Side-chain changes in a minibinder against a Bacillales sigma factor

The target is an RNA polymerase sigma factor from Bacillales, or possibly one domain of it. The site considered here is mostly helical and mixes aromatic and aliphatic side chains with polar and acidic ones.

Target sequence: MKESIESIYNYYFNDIYRFLLSLSRDHHTAEDLVQETFLRAYLHVENNENASIKSWLFTVAHHVFIDYYRKQKRVEVKKQGFFSNLFDKRNTPEETIVIREDIQEIINLLDGIPEKQKYAVLLHDFHELSYSEAAAVMNVSLANFKVILYRGRQAMRRKKGE

Starting minibinder, 67 residues: MKSEEKKRLKRFFYFLKRVHTVLLKKIKELANSNDSENREELEKLIEIAIDLYRVKLRVKEKLKKNE

Predicted complex (target, then binder):
Amino acid sequence: MKESIESIYNYYFNDIYRFLLSLSRDHHTAEDLVQETFLRAYLHVENNENASIKSWLFTVAHHVFIDYYRKQKRVEVKKQGFFSNLFDKRNTPEETIVIREDIQEIINLLDGIPEKQKYAVLLHDFHELSYSEAAAVMNVSLANFKVILYRGRQAMRRKKGE
Amino acid sequence: MKSEEKKRLKRFFYFLKRVHTVLLKKIKELANSNDSENREELEKLIEIAIDLYRVKLRVKEKLKKNE
């Protein structure tokens, strides 16, 4: 084994964390999803036949976030009521201290942008996956990916100009 | 050891604990199935779990030395 599990984890942790933080906007959620990402990726490494380690980790992270997002929407619908206000008041200041200024700016610009457009911009423009790698992560055609990316870039330019 | 390095090592230790626990559970399930077609997978998972356990102990010792 040429690369250790420790070196792979340490090398890619921040990239995966920043991706998931940009989408979840919550430090505790992002850390939990990162740990789930590496757990799934490590246990299913034989499914990574032709993808780079980076591309495969982002594929797993994307799936992990989608699963979380779907569960979050079901819970939100079922638990509308009494306790939602209490949990909104508990923000962790540690998340703000740890987040780099450029990542926080990206989080703010992504607010209100359609989810697929967020994924495309993050995967290609922020995390430097190729067009074909990012399209594969999202399970869309290369042509469709380019359209989604263009629309995401336009949406970000409009918000940055404001 | 620096504060940031210790924080990173604690996160990695927590990850190793989770993976090791999940592996042991899967190993137990495969062993209990008594399916000879699972033997190659079972042996592979046992090897991985042993390697992970050794890494986990090494990381734990690093954390203890810097308390």

All structures and binding effects here are computed rather than measured. Mutations always refer to the binder, and each mutant is built from and compared with the best design so far, called the reference. The first reference is the starting design, which cannot be placed on the target with confidence.

The R8L/R11M/F12V mutant is predicted to bind less tightly than the reference. It removes two positive charges and an aromatic ring from helix 1. Neither design has a reliable placement, so contacts cannot explain the loss.

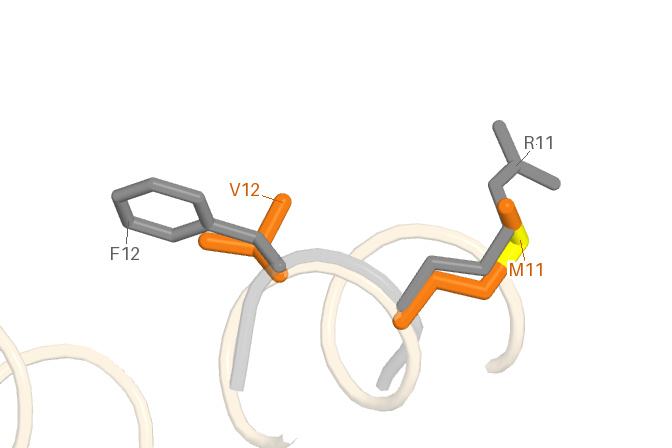
F12V and R11M, with old side chains gray and new ones orange; target residues, blue in the close-ups, are too distant to appear here. Each close-up shows one of several predicted models, with close polar atoms joined by dashes; the description keeps to bonds found in a majority of the models.

Next, R11E/R18S/R58Y versus the reference: the mutant is predicted to bind more weakly. Arginines on both helices give way to acidic, small polar and aromatic side chains. The binding mode remains uncertain, leaving the cause unknown, and the starting design stays.

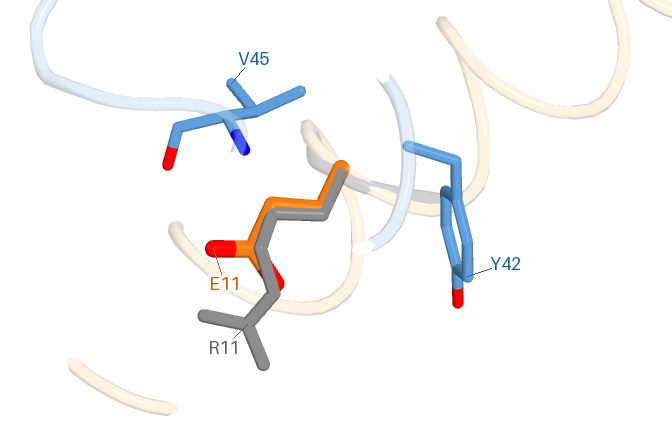
R11E with target Y42 and V45, the old binder laid onto the new pose.

Against the reference, R8Q is predicted to give a far better binder. The design now settles into a defined position, where Q8 on helix 1 hydrogen-bonds to target N10 and rests against target F13. A shorter, neutral amide may suit this polar and aromatic pair better than arginine does. This mutant becomes the reference.

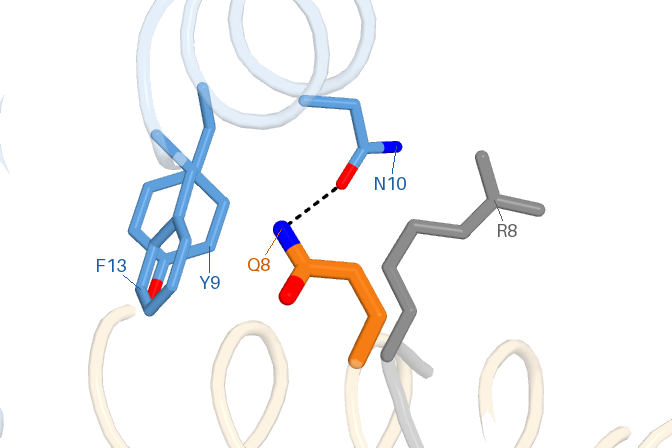
R8Q with target Y9, N10 and F13.

Y14R/K60T makes for a far worse binder in the model. On helix 1, Y14 lies against target Q35, whereas R14 forms a salt bridge with target E31. Position 60 on helix 2 makes no lasting contact in either form. An exposed ion pair may be poor compensation for aromatic packing, though K60T could contribute too.

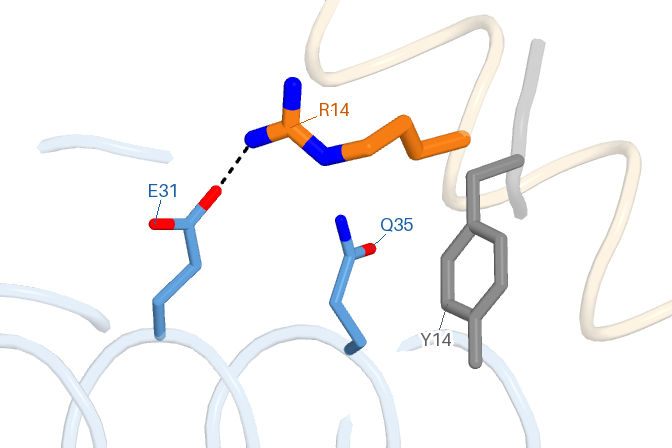
Y14R with target E31 and Q35.

E47R is computed to be a strongly affinity-reducing change. E47 on helix 2 has no persistent target partner, yet reversing its charge leaves the binder without a dependable placement. Direct contacts do not explain this; the glutamate may matter to the binder's own fold or charge balance.

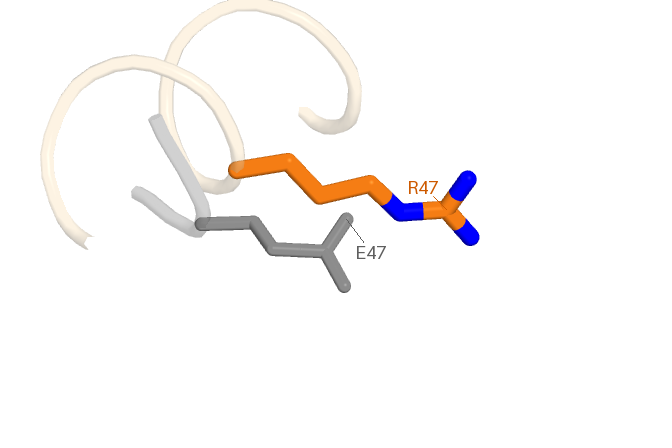
E47R, with no target residue near enough to draw.

The F12M/L52Y mutant is predicted to bind much less tightly than the reference. Binder F12 sits against target I5, E6 and Y9, and L52 on helix 2 meets target Y42. The mutant cannot be placed reliably. Flexible methionine may fail to replace the flat ring, or tyrosine may be too bulky beside target Y42.

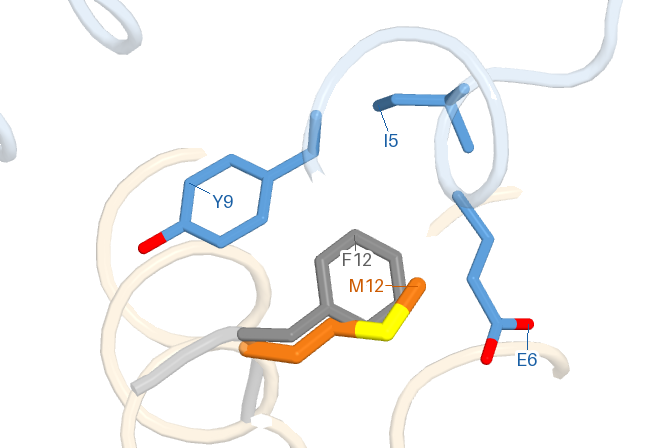
F12M with target I5, E6 and Y9, the mutant laid onto the earlier pose.

Now R18W/I48L/V55D versus the reference: predicted binding is weaker. Binder R18 has a salt bridge to target E36 and leans on target L39; W18 gives up the bridge and covers target Q35 and L39. On helix 2, I48 grazes target Y42, L48 grazes target Y42 and L43, and D55 just reaches target I5, where V55 had no steady contact. The binder also shifts. Its Q8 loses its partners, and its R11 exchanges a salt bridge with target E31 for packing against target Y9. The new contacts apparently do not repay these losses.

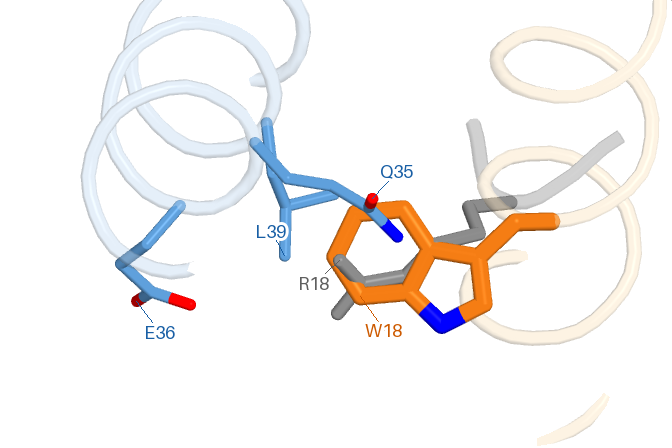
R18W with target Q35, E36 and L39.

Against the reference, F15W/R18W/V55D is predicted to yield a better binder. On helix 1, F15 contacts target I5, Y9, F38 and L39. W15 keeps the first three, meets target Q35 in place of L39, and hydrogen-bonds to the Q35 backbone. W18, D55 and the shift affecting binder Q8 and R11 repeat the previous mutant, while binder I48 gains packing against target L43.

Tryptophan offers a broader ring and an NH donor that phenylalanine lacks, making W15 a plausible source of the gain. However, this mutant and the previous one also differ at position 48, so its effect is not isolated. All three mutations are carried forward.

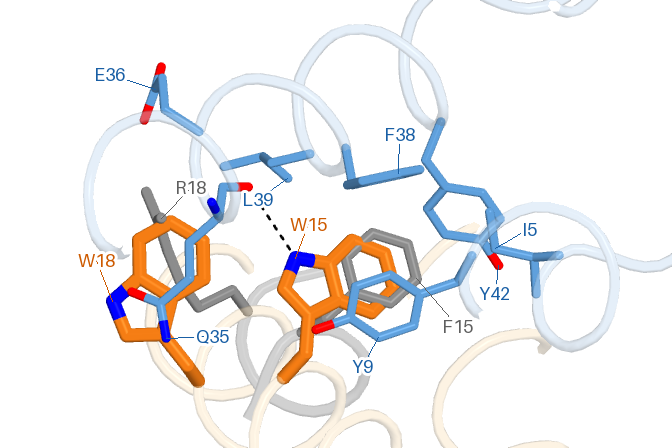
F15W and R18W with target I5, Y9, Q35, E36, F38, L39 and Y42.

Against the target, W18S is expected to make a far worse binder. The tryptophan spreads across target Q35 and L39, while serine only brushes target Q35 and L86. A new contact between binder V22 and target F82 does not make up for it. This single mutation suggests that the large ring supplies important packing.

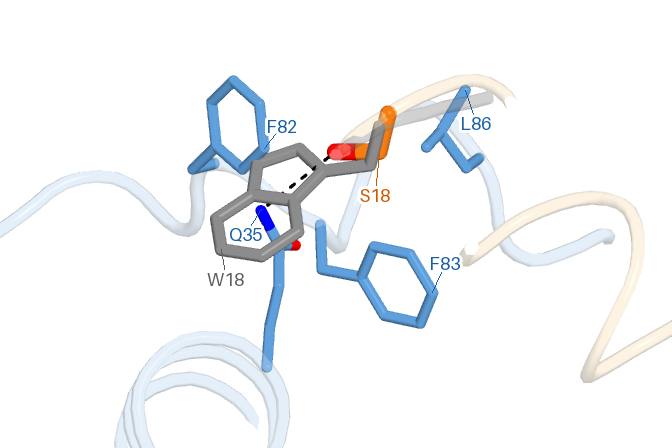
W18S with target Q35, F82, F83 and L86, the old binder laid onto the new pose.

F12G/L52F/R58Y sharply reduces predicted affinity. It strips away the ring facing target I5, E6 and Y9, enlarges the side chain beside target Y42, and removes the arginine that pairs with target E6. No trustworthy binding mode remains. Glycine may also weaken helix 1, but these effects cannot be separated.

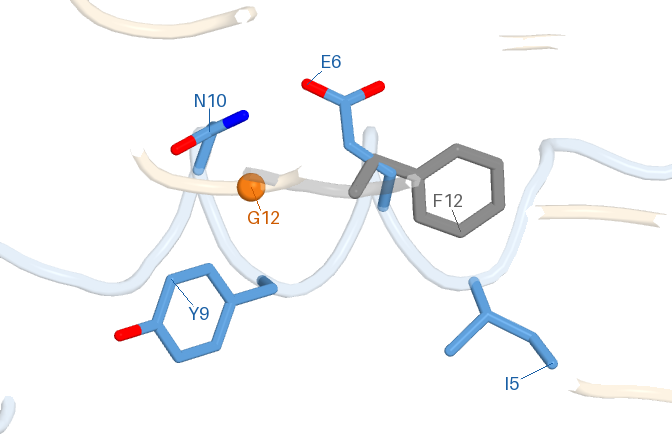
F12G with target I5, E6, Y9 and N10.

The L16A/I48L mutant is predicted to bind more tightly than the reference. Position 16 on helix 1 has no steady target contact before or after. L48 keeps the isoleucine's packing against target Y42 and L43 and adds a hydrogen bond from its own backbone to that tyrosine, while binder V59 comes to rest on target E6. Leucine's different branching may seat helix 2 better, although I48L also appeared in an earlier, rejected combination. Both mutations join the reference.

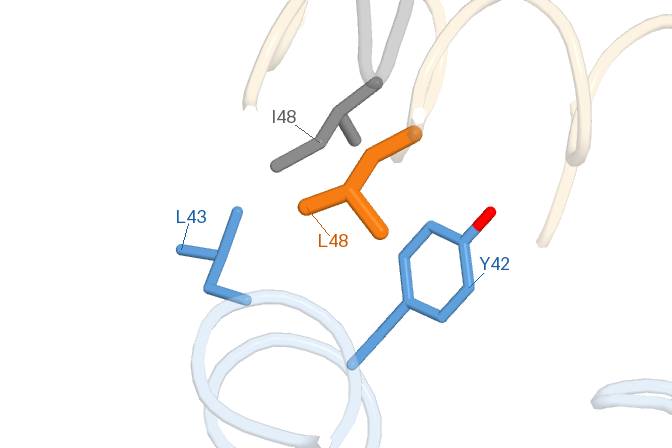
I48L with target Y42 and L43.

Then W15F/W18K versus the reference: modeled binding is far weaker. Binder W15 now touches target I5, Y9, Q35, F38 and Y42, with binder W18 alongside on target Q35 and L39. Phenylalanine cannot donate the hydrogen bond to the target backbone, and lysine has no broad face for packing. The placement becomes uncertain, consistent with one or both tryptophans anchoring helix 1.

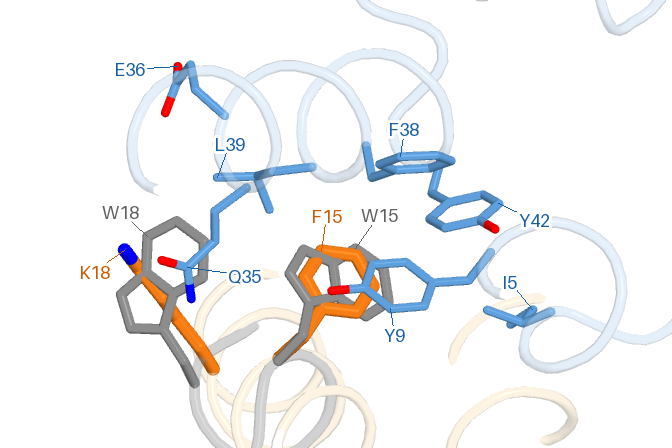
W15F and W18K with target I5, Y9, Q35, E36, F38, L39 and Y42.

Against the reference, D55F is predicted to leave a poorer binder. The aspartate only skims target S4, I5 and E6, whereas phenylalanine packs against S4 and I5. The contacts do not explain the loss, but they show that added hydrophobic packing need not help.

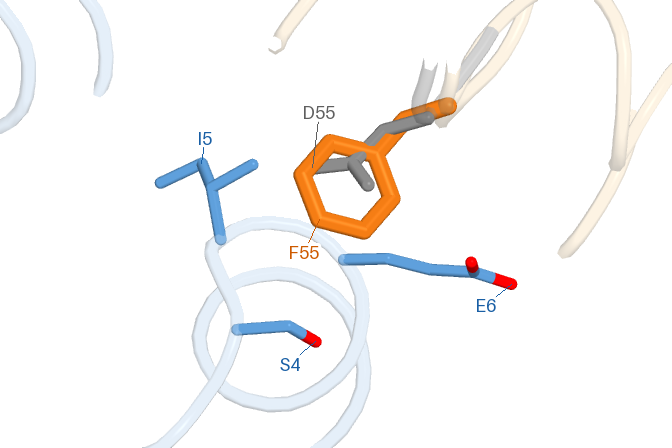
D55F with target S4, I5 and E6.

The reversal L48I makes for a far worse predicted binder. Both isomers lie against target Y42 and L43 and keep the backbone hydrogen bond, so the contacts offer no explanation. Isoleucine branches closer to the backbone and may fit or support the helix less well. Whatever the cause, this mutant isolates a preference for leucine in the current design.

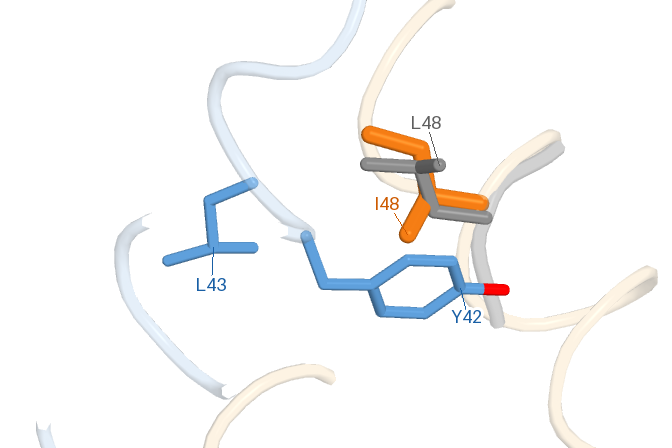
L48I with target Y42 and L43.

W18R/D55E/R58K is computed to be an affinity-reducing change. R18 scarcely reaches target Q35, losing the tryptophan's packing. The longer E55 lies against target S4 and I5 but brings its negative charge near target E6, and K58 loses the arginine's light touch on that glutamate. Binder W15, V19 and K26 gain contacts with target L39, Y42 and L43, respectively, while binder L48 leaves L43. Lost ring packing and charge repulsion may outweigh the gains.

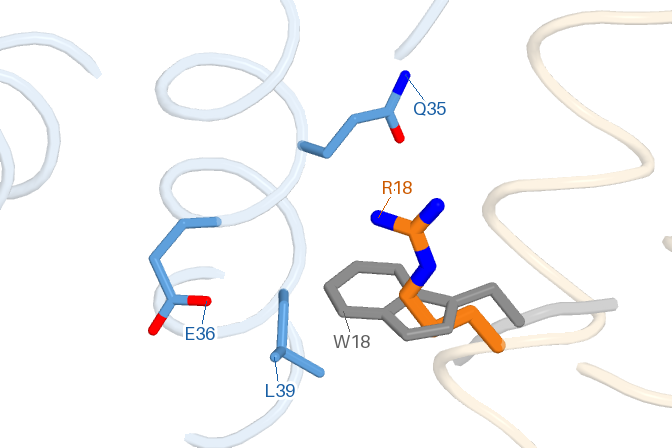
W18R with target Q35, E36 and L39.

The E4Q/K7F/L52I mutant is predicted to bind more tightly than the reference. Near the start of helix 1, E4 and K7 have no lasting partners. Q4 now hydrogen-bonds to target E95, which a glutamate would tend to repel, and F7 meets the nonpolar rings of target loop residues F87 and P93. I52 stays against target Y42 but loses the leucine's backbone hydrogen bond, and binder V19 gains contact with the same tyrosine. The wider interface plausibly explains the gain, though no mutation is tested alone. All three are kept.

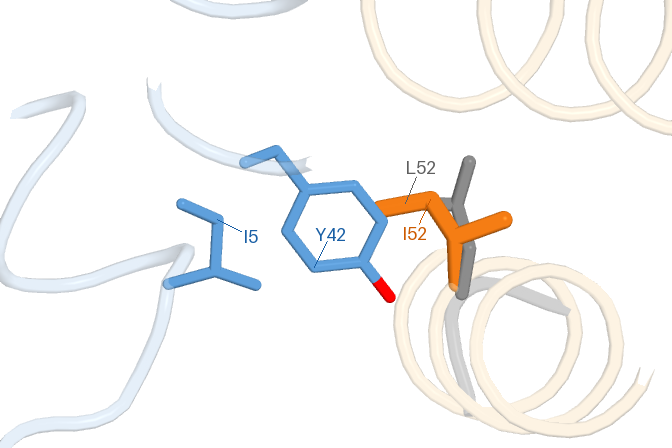
L52I with target I5 and Y42, the old binder laid onto the new pose.

This last mutant is the best design overall. It carries E4Q/K7F/R8Q/F15W/L16A/R18W/I48L/L52I/V55D, has a confidently modeled interface, and is predicted to bind far better than the start.

Final sequence: MKSQEKFQLKRFFYWAKWVHTVLLKKIKELANSNDSENREELEKLIELAIDIYRDKLRVKEKLKKNE

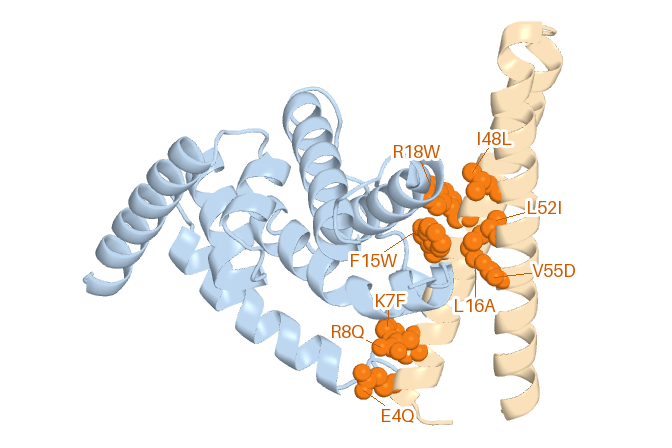
The final complex, with the target pale blue, the binder pale orange and side chains that differ from the start as orange spheres.

The predictions favor an aromatic face on binder helix 1: F12 against target I5, E6 and Y9, W15 among target Y9, F38 and Y42 with a hydrogen bond to the Q35 backbone, and W18 across target Q35 and L39. Binder R11 borders this face at target Y9 and F13, and aliphatic V19, V22 and L23 continue it over target L39, Y42 and L43. An amide at binder position 4 and a ring at 7, favored as part of a group, extend the interface. Glutamine at 8 helps early, although its contacts vanish once the binder shifts.

On helix 2, the predictions favor leucine at 48 and an aliphatic residue at 52 against target Y42. Binder K44 adds a hydrogen bond to the backbone of target L43, and binder K62 a salt bridge to target E6. Single mutations argue against serine at 18, arginine at 47, isoleucine at 48 and phenylalanine at 55. Combined mutations suggest, less firmly, avoiding the loss of rings at 12 and 14, a smaller ring at 15, aromatics at 52, and a longer acidic side chain beside target E6.